Minibinder variants against a polymerase beta nucleotidyltransferase domain-containing protein

The target is a bacterial polymerase beta nucleotidyltransferase domain-containing protein.

Target sequence: MERNMERSKTSVEEIVQRIADHLRPEKIILFGSRAQGKAQGKASPESDIDLLIVYAGPKSKREVKLEVHSLFKHPDFSMDVFVLTPQELEMQKAIANTLAREVTESGVVFYG

Starting binder sequence: PSIAELRRRIRELLLEEGIHIGGEEEAFFVIRRIARKVLRENPDASFEELMRLAREELYKVERELAQ

Backbone model:
Amino acid sequence: MERNMERSKTSVEEIVQRIADHLRPEKIILFGSRAQGKAQGKASPESDIDLLIVYAGPKSKREVKLEVHSLFKHPDFSMDVFVLTPQELEMQKAIANTLAREVTESGVVFYG
Amino acid sequence: PSIAELRRRIRELLLEEGIHIGGEEEAFFVIRRIARKVLRENPDASFEELMRLAREELYKVERELAQ
């Protein structure tokens, strides 16, 4: 009988939806510990949230990161945002130990 | 030391020594991974020891990417 517990935790799905609504990227992919820990975006709210934004639009990567972080004024979560173009993701995923490779191997697509 | 300070100092080291880790996003990813690794594996290490270990990891990654 406790509804306040749900309001204290922002889910990955909520985060992704706000980013997608604002930015309309090609994809948003969760990776890192939440993706590897069998989290379907909700299992460990205290873990860092690692998002790859696949963006083909005209904004620079710096602009995209700034806008994404500005969507959340007082986040109750920790988030790292990475930005690649679709071409960069495709080209770099073949190279071992890269960001693109890790995302390809263990990431979970949440949008796109 | 905080992970934020360690990340900043590792980035400074990477730039200072001219270590090539690909583009900006790849460097950011690698710096974060190394900072987390050295802190997790060495919870009692001094900042100086953490930086020594981080430097070794940076060069290891650079060699692997060059293959």
């Amino acid at each position: 009988m406790e509804r306040n517990m749900e309001r204290s935790k922002t889910s990955v799905e909520e985060i992704v939806q706000r980013i997608a609504d604002h930015l309309r990227p090609e994809k948003i992919i969760l990776f890192g510990s939440r993706a590897q820990g069998k989290a379907q975006g909700k299992a460990s709210p205290e873990s860092d949230i690692d998002l790859l934004i696949v963006y083909a639009g005209p904004k620079s990567k710096r602009e995209v990161k700034l806008e994404v972080h500005s969507l959340f004024k007082h986040p109750d979560f920790s988030m790292d945002v990475f930005v690649l173009t679709p071409q960069e993701l495709e080209m770099q995923k073949a190279i071992a130990n890269t960001l693109a490779r890790e995302v390809t191997e263990s990431g979970v697509v949440f949008y796109g | 030391p905080s992970i934020a300070e360690l990340r900043r100092r590792i980035r400074e080291l990477l730039l200072e020594e001219g270590i090539h880790i690909g583009g900006e996003e790849e460097a950011f990813f690698v710096i974060r991974r190394i900072a987390r690794k050295v802190l997790r594996e060495n919870p009692d290490a001094s900042f100086e020891e953490l930086m020594r270990l981080a430097r070794e990891e940076l060069y290891k990654v650079e060699r692997e990417l060059a293959q």

All structures and binding outcomes here are computational predictions, and none has been measured.

Design 1. R32->K changes an arginine in binder helix 2 that forms salt bridges with target D50 and D80 and rests against F82. The mutation may render the binder far more potent at binding than the starting design. K32 gives up F82 but bridges three target aspartates, D48, D50 and D80, so its compact charged tip probably fits this acidic cluster better. Binder R7 also reaches D48, while binder E64 loses a hydrogen bond to target N97. K32 is carried forward.

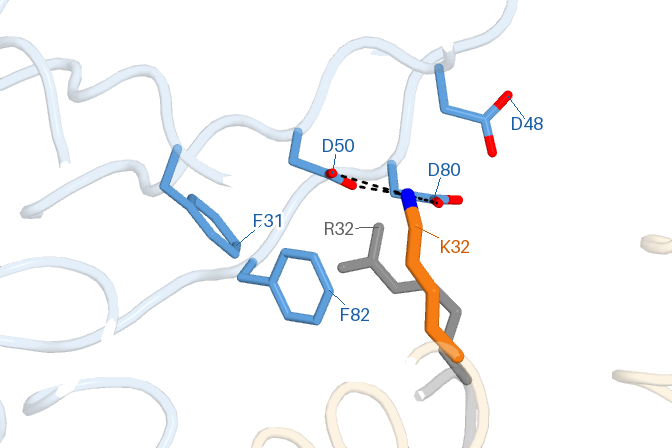
R32->K, with the old side chain gray, the new one orange, and target F31, D48, D50, D80 and F82 blue. The close-ups each come from a single predicted structure, whose polar contacts are dashed; the text counts only contacts that most of the models share.

Design 2. F29->T + R36->I alters two helix 2 residues: F29 nestles among target F31, F82, T98, L99 and E102, whereas R36 now has no lasting partner. Predicted affinity is far lower than for the best design so far, and the binder cannot be placed reliably. Threonine is probably too small and polar for this largely hydrophobic patch, although the two mutations are not separated.

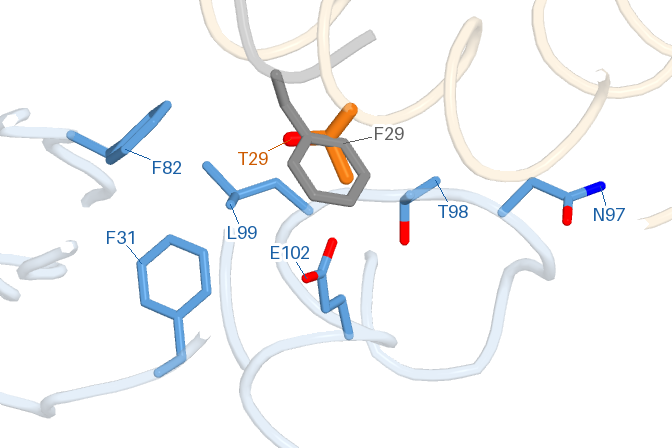
F29->T among target F31, F82, T98, L99 and E102.

Design 3. In E26->S + F28->E, both on helix 2, the original E26 touches target T98 and hydrogen-bonds to the L99 backbone, and F28 lies against target D80 and F82. The modelled complex appears less stable than the best design so far. S26 keeps the hydrogen bond but loses T98, and E28 only grazes F82. Reduced packing may contribute, as may lost links from binder R7 to target D48 and binder R33 to target N97.

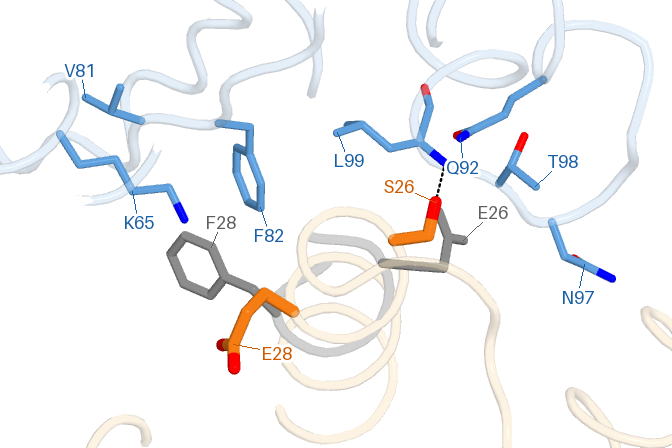
E26->S + F28->E near target F82, T98 and L99.

Design 4. K32->R + R33->H restores arginine at the target's aspartate cluster and replaces its neighbor, which hydrogen-bonds to the target N97 backbone. This variant is predicted to engage the target far less strongly than the best design so far. No dependable binding arrangement emerges. Undoing design 1 plausibly explains much of the loss, leaving the histidine's share unknown.

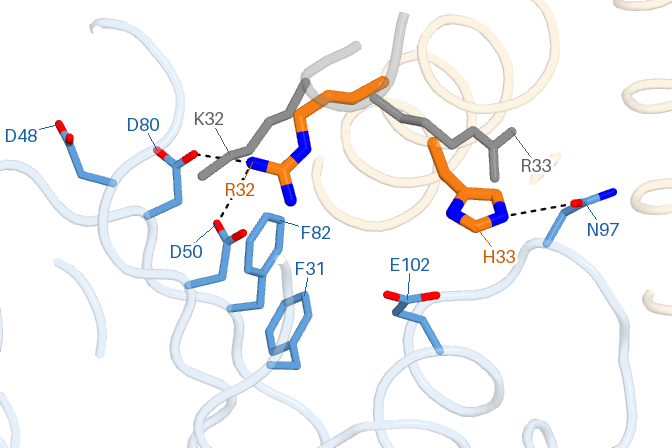
K32->R + R33->H with target D48, D50, D80 and N97.

Design 5. R7->Y + F29->Y replaces the helix 1 arginine that pairs with target D48 and D80, and adds a hydroxyl to the ring in the hydrophobic patch. As computed, the binder greatly underperforms the best design so far, and its position on the target is uncertain. Y7 cannot form salt bridges, and the Y29 hydroxyl may be hard to bury; either could be responsible.

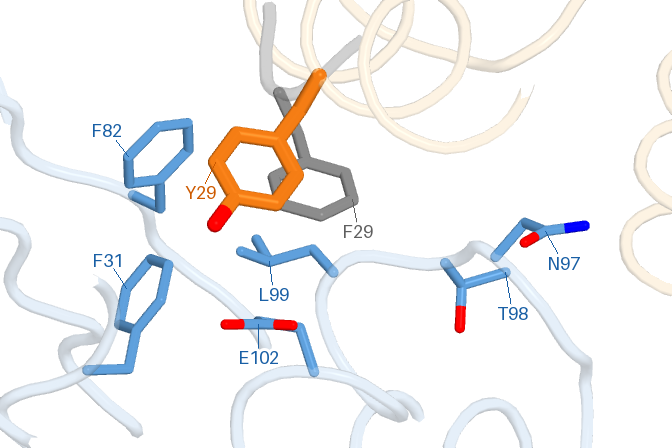
F29->Y beside target F31, F82, L99 and E102.

Design 6. F29->E alone puts a carboxylate in place of the ring that meets target F31, F82 and L99. It is expected to make the binder far less potent at binding than the best design so far, and yields no trustworthy complex. The likely cost is lost aromatic packing, compounded by a negative charge among hydrophobic groups and near target E102.

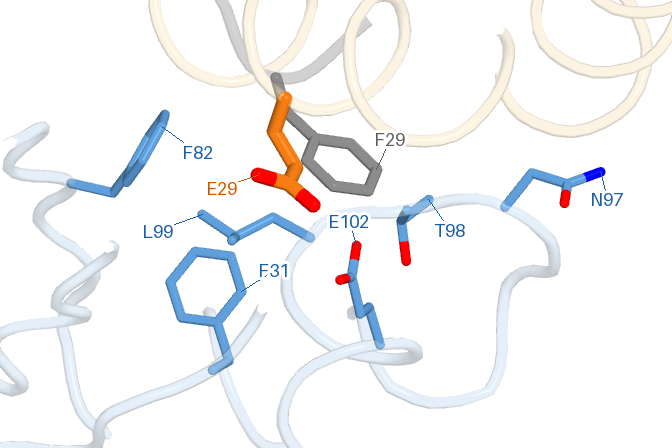
F29->E facing target F31, F82, L99 and E102.

Design 7. E26->N + S46->D changes the binder's contact with target T98 and L99, along with a loop serine that has no regular target partner. Predicted affinity is similar to that of the best design so far, and neither mutation is kept. N26 preserves both contacts and D46 adds none, suggesting that position 26 can work without a negative charge.

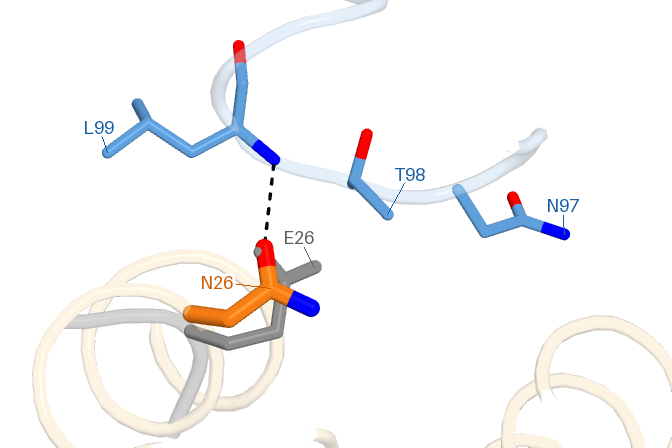
E26->N alongside target N97, T98 and L99.

Design 8. E25->W replaces a helix 2 glutamate that forms a salt bridge with target K65, hydrogen-bonds to the V83 backbone and leans on V83 and L84. Carrying it, the modelled complex appears far less stable than the best design so far, with no well-defined placement. Tryptophan cannot reproduce the carboxylate's polar interactions, and its bulk may also crowd the site.

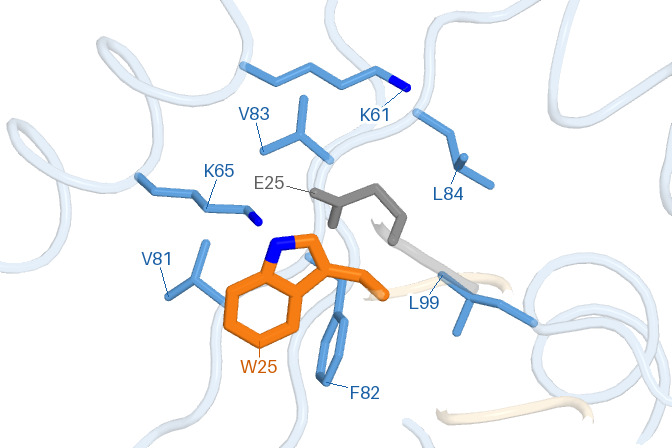
E25->W with target K61, K65, V83 and L84.

Design 9. E26->I + F29->G changes the glutamate bonded to the target L99 backbone and removes the ring from the adjoining hydrophobic patch. The variant is predicted to engage the target far less strongly than the best design so far. Its contacts cannot be assigned with confidence. Glycine probably leaves a cavity and loosens helix 2, while the isoleucine side chain cannot hydrogen-bond.

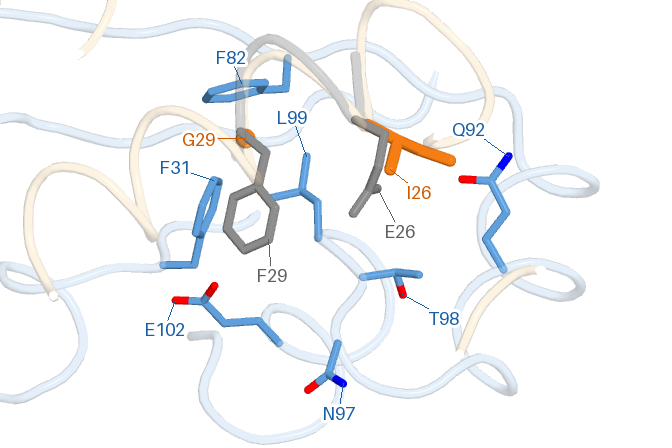
E26->I + F29->G near target F31, F82, T98 and L99.

Design 10. F28->E + R33->K exchanges the ring lying against target D80 and F82 and the arginine bonded to the target N97 backbone. In the predictions, this binder outperforms the best design so far, and both mutations are carried forward. E28 and K33 merely brush F82 and N97, respectively. Binder E25 gains contact with target K61, while binder R7 loses target D48. These contacts do not readily explain the gain, and neither mutation is tested alone.

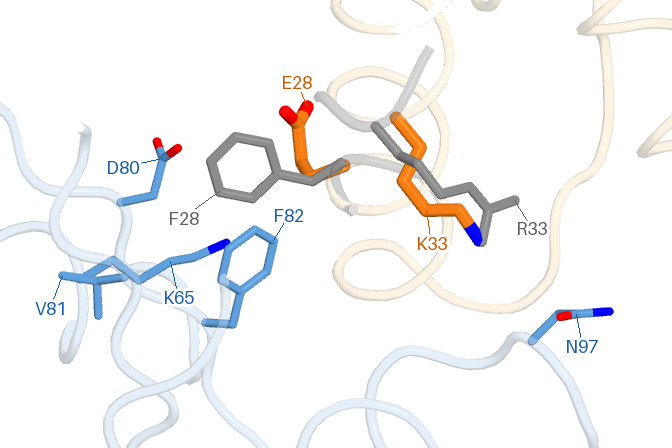
F28->E + R33->K with target K65, D80, F82 and N97.

Design 11. E26->D shortens by one methylene the side chain that touches target T98 and bonds to the L99 backbone. The predictions suggest a binder far less potent at binding than the best design so far. D26 retains the hydrogen bond but loses T98, as serine did. Equally short asparagine kept both, so the trouble may be a charge held on so short a side chain.

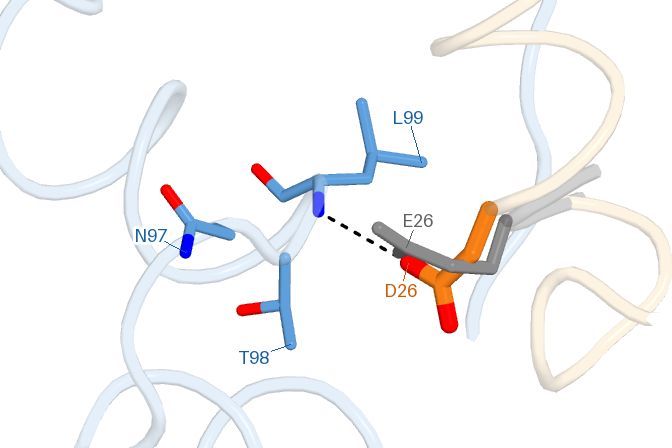
E26->D beside target N97, T98 and L99.

Design 12. V30->Q + V61->A replaces valines in helices 2 and 3, neither in sustained contact with the target. Predicted affinity is higher than for the best design so far, and both mutations are kept. Q30 hydrogen-bonds to the target N97 backbone, while A61 remains without a partner. The longer, polar glutamine is the likelier cause, though an indirect effect of A61 cannot be excluded.

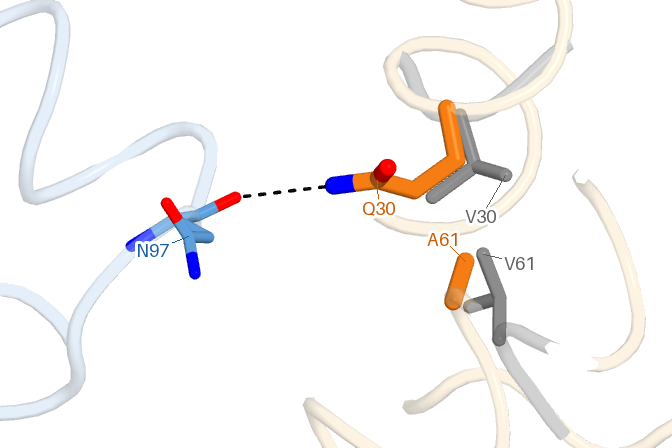
V30->Q + V61->A, shown with target N97.

Design 13. F29->H + Q30->Y alters the ring in the hydrophobic patch and the glutamine bonded to target N97. With these mutations, the modelled complex appears less stable than the best design so far. Y30 keeps the backbone bond. H29 gains a hydrogen bond to target E102 but loses F31 and T98, suggesting that a new polar link does not repay the packing lost with a smaller ring.

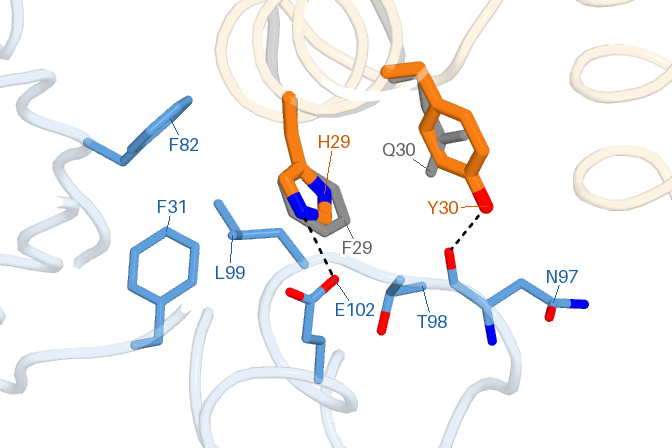
F29->H + Q30->Y among target F31, F82, N97, T98 and E102.

Design 14. R40->E reverses the charge of a helix 2 residue with no persistent target contact. The variant is expected to engage the target about as strongly as the best design so far, and is not kept. E40 finds no partner either, which probably explains the tolerance.

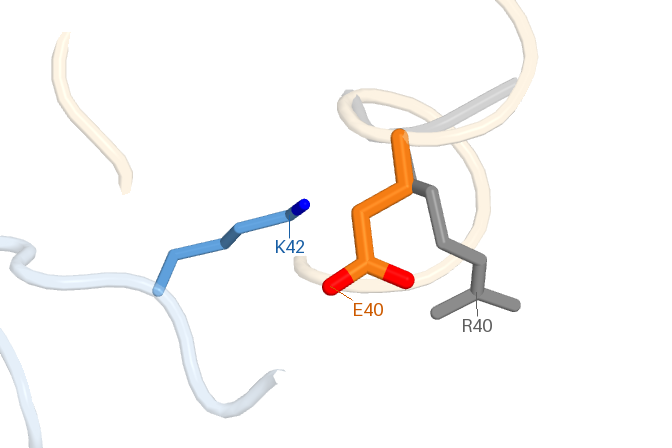
R40->E, shown with target K42.

Design 15. F29->M substitutes a flexible hydrophobic chain for the ring touching target F31, F82, T98, L99 and E102. As modelled, the binder falls far short of the best design so far. M29 holds only F82 and L99, and a new salt bridge from binder K33 to target E102 does not compensate. Hydrophobicity alone seems insufficient without the ring's broad, flat shape.

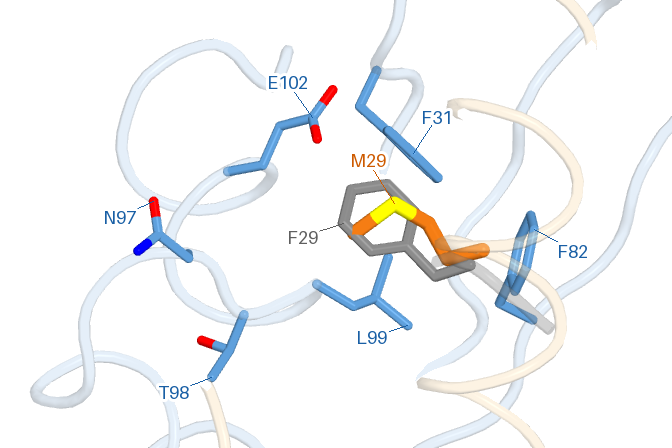
F29->M amid target F31, F82, T98, L99 and E102.

Design 16. R7->H + E25->F replaces the arginine paired with target D80 and the glutamate contacting target K61, K65, V83 and L84. The pair is predicted to leave the binder far less potent at binding than the best design so far. H7 loses hold of the target. F25 lies against K61, K65, F82 and V83 but lacks the salt bridge and backbone bond, so packing apparently cannot replace the polar links lost at the two sites.

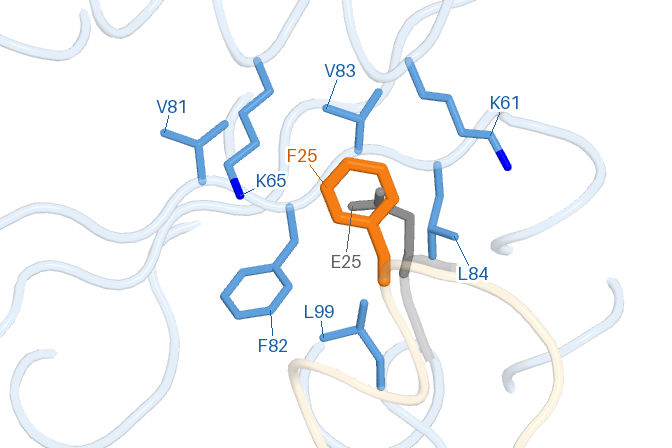
E25->F near target K61, K65, F82 and V83.

Design 17. K33->V replaces a helix 2 lysine that only skims target N97 and E102. The computed complex appears about as stable as the best design so far, and K33 stays. V33 makes no consistent contact, suggesting that this position now contributes little.

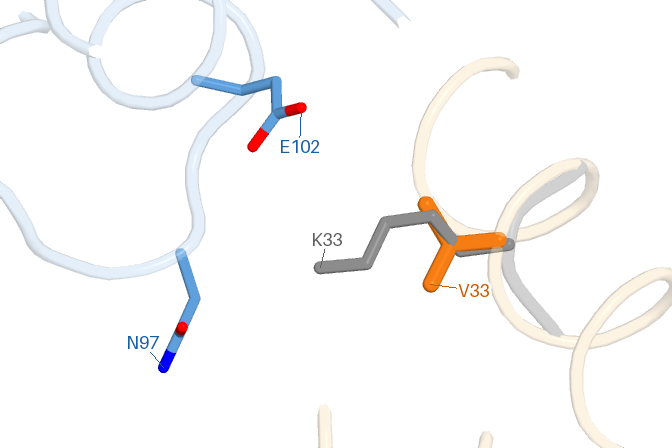
K33->V beside target N97 and E102.

Design 18. R7->E + K32->R changes both binder residues at the acidic cluster, where R7 pairs with target D80 and K32 with D48, D50 and D80. The variant is predicted to engage the target less strongly than the best design so far. E7 has no stable partner, and R32 trades D48 for F82, although binder R36 gains a bridge to D50. Charge repulsion and a poorer arginine fit may both contribute.

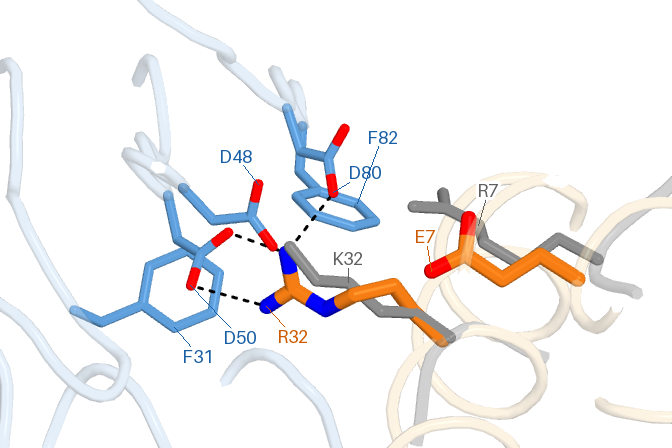
R7->E + K32->R with target D48, D50, D80 and F82.

The best overall is design 12, carrying F28->E + V30->Q + R32->K + R33->K + V61->A. Its interface is modelled with confidence, and it is predicted to bind far better than the start.

Final binder sequence: PSIAELRRRIRELLLEEGIHIGGEEEAEFQIKKIARKVLRENPDASFEELMRLAREELYKAERELAQ

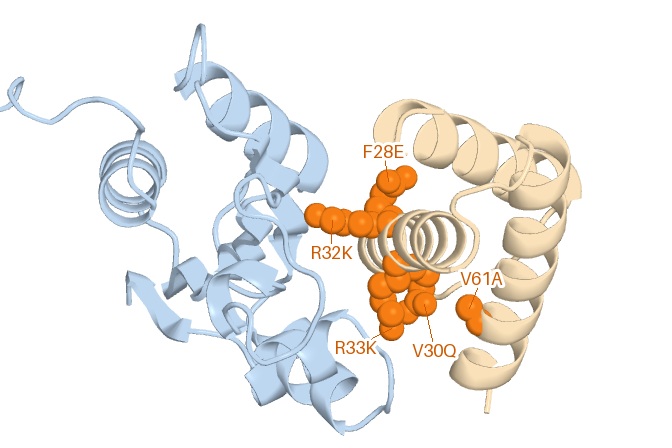
The final complex, with the target pale blue, the binder pale orange, and side chains that differ from the start as orange spheres.

The predictions favor an interface carried by binder helix 2: phenylalanine at 29 for the patch around target F31, F82 and L99, lysine at 32 for target D48, D50 and D80, and glutamate at 25 for target K65 and the V83 backbone. In support, binder position 26 suits glutamate or asparagine, which both touch target T98 and bond to the L99 backbone. Binder Q30 reaches the target N97 backbone, and R7 on helix 1 pairs with target D80.

They disfavor every replacement tried for binder F29, as well as aromatics at 25, aspartate at 26 and arginine at 32. Replacing R7 also looks risky, though it is never changed alone. Binder positions 33, 40 and 46, which have little or no target contact in the best design, appear more tolerant of change.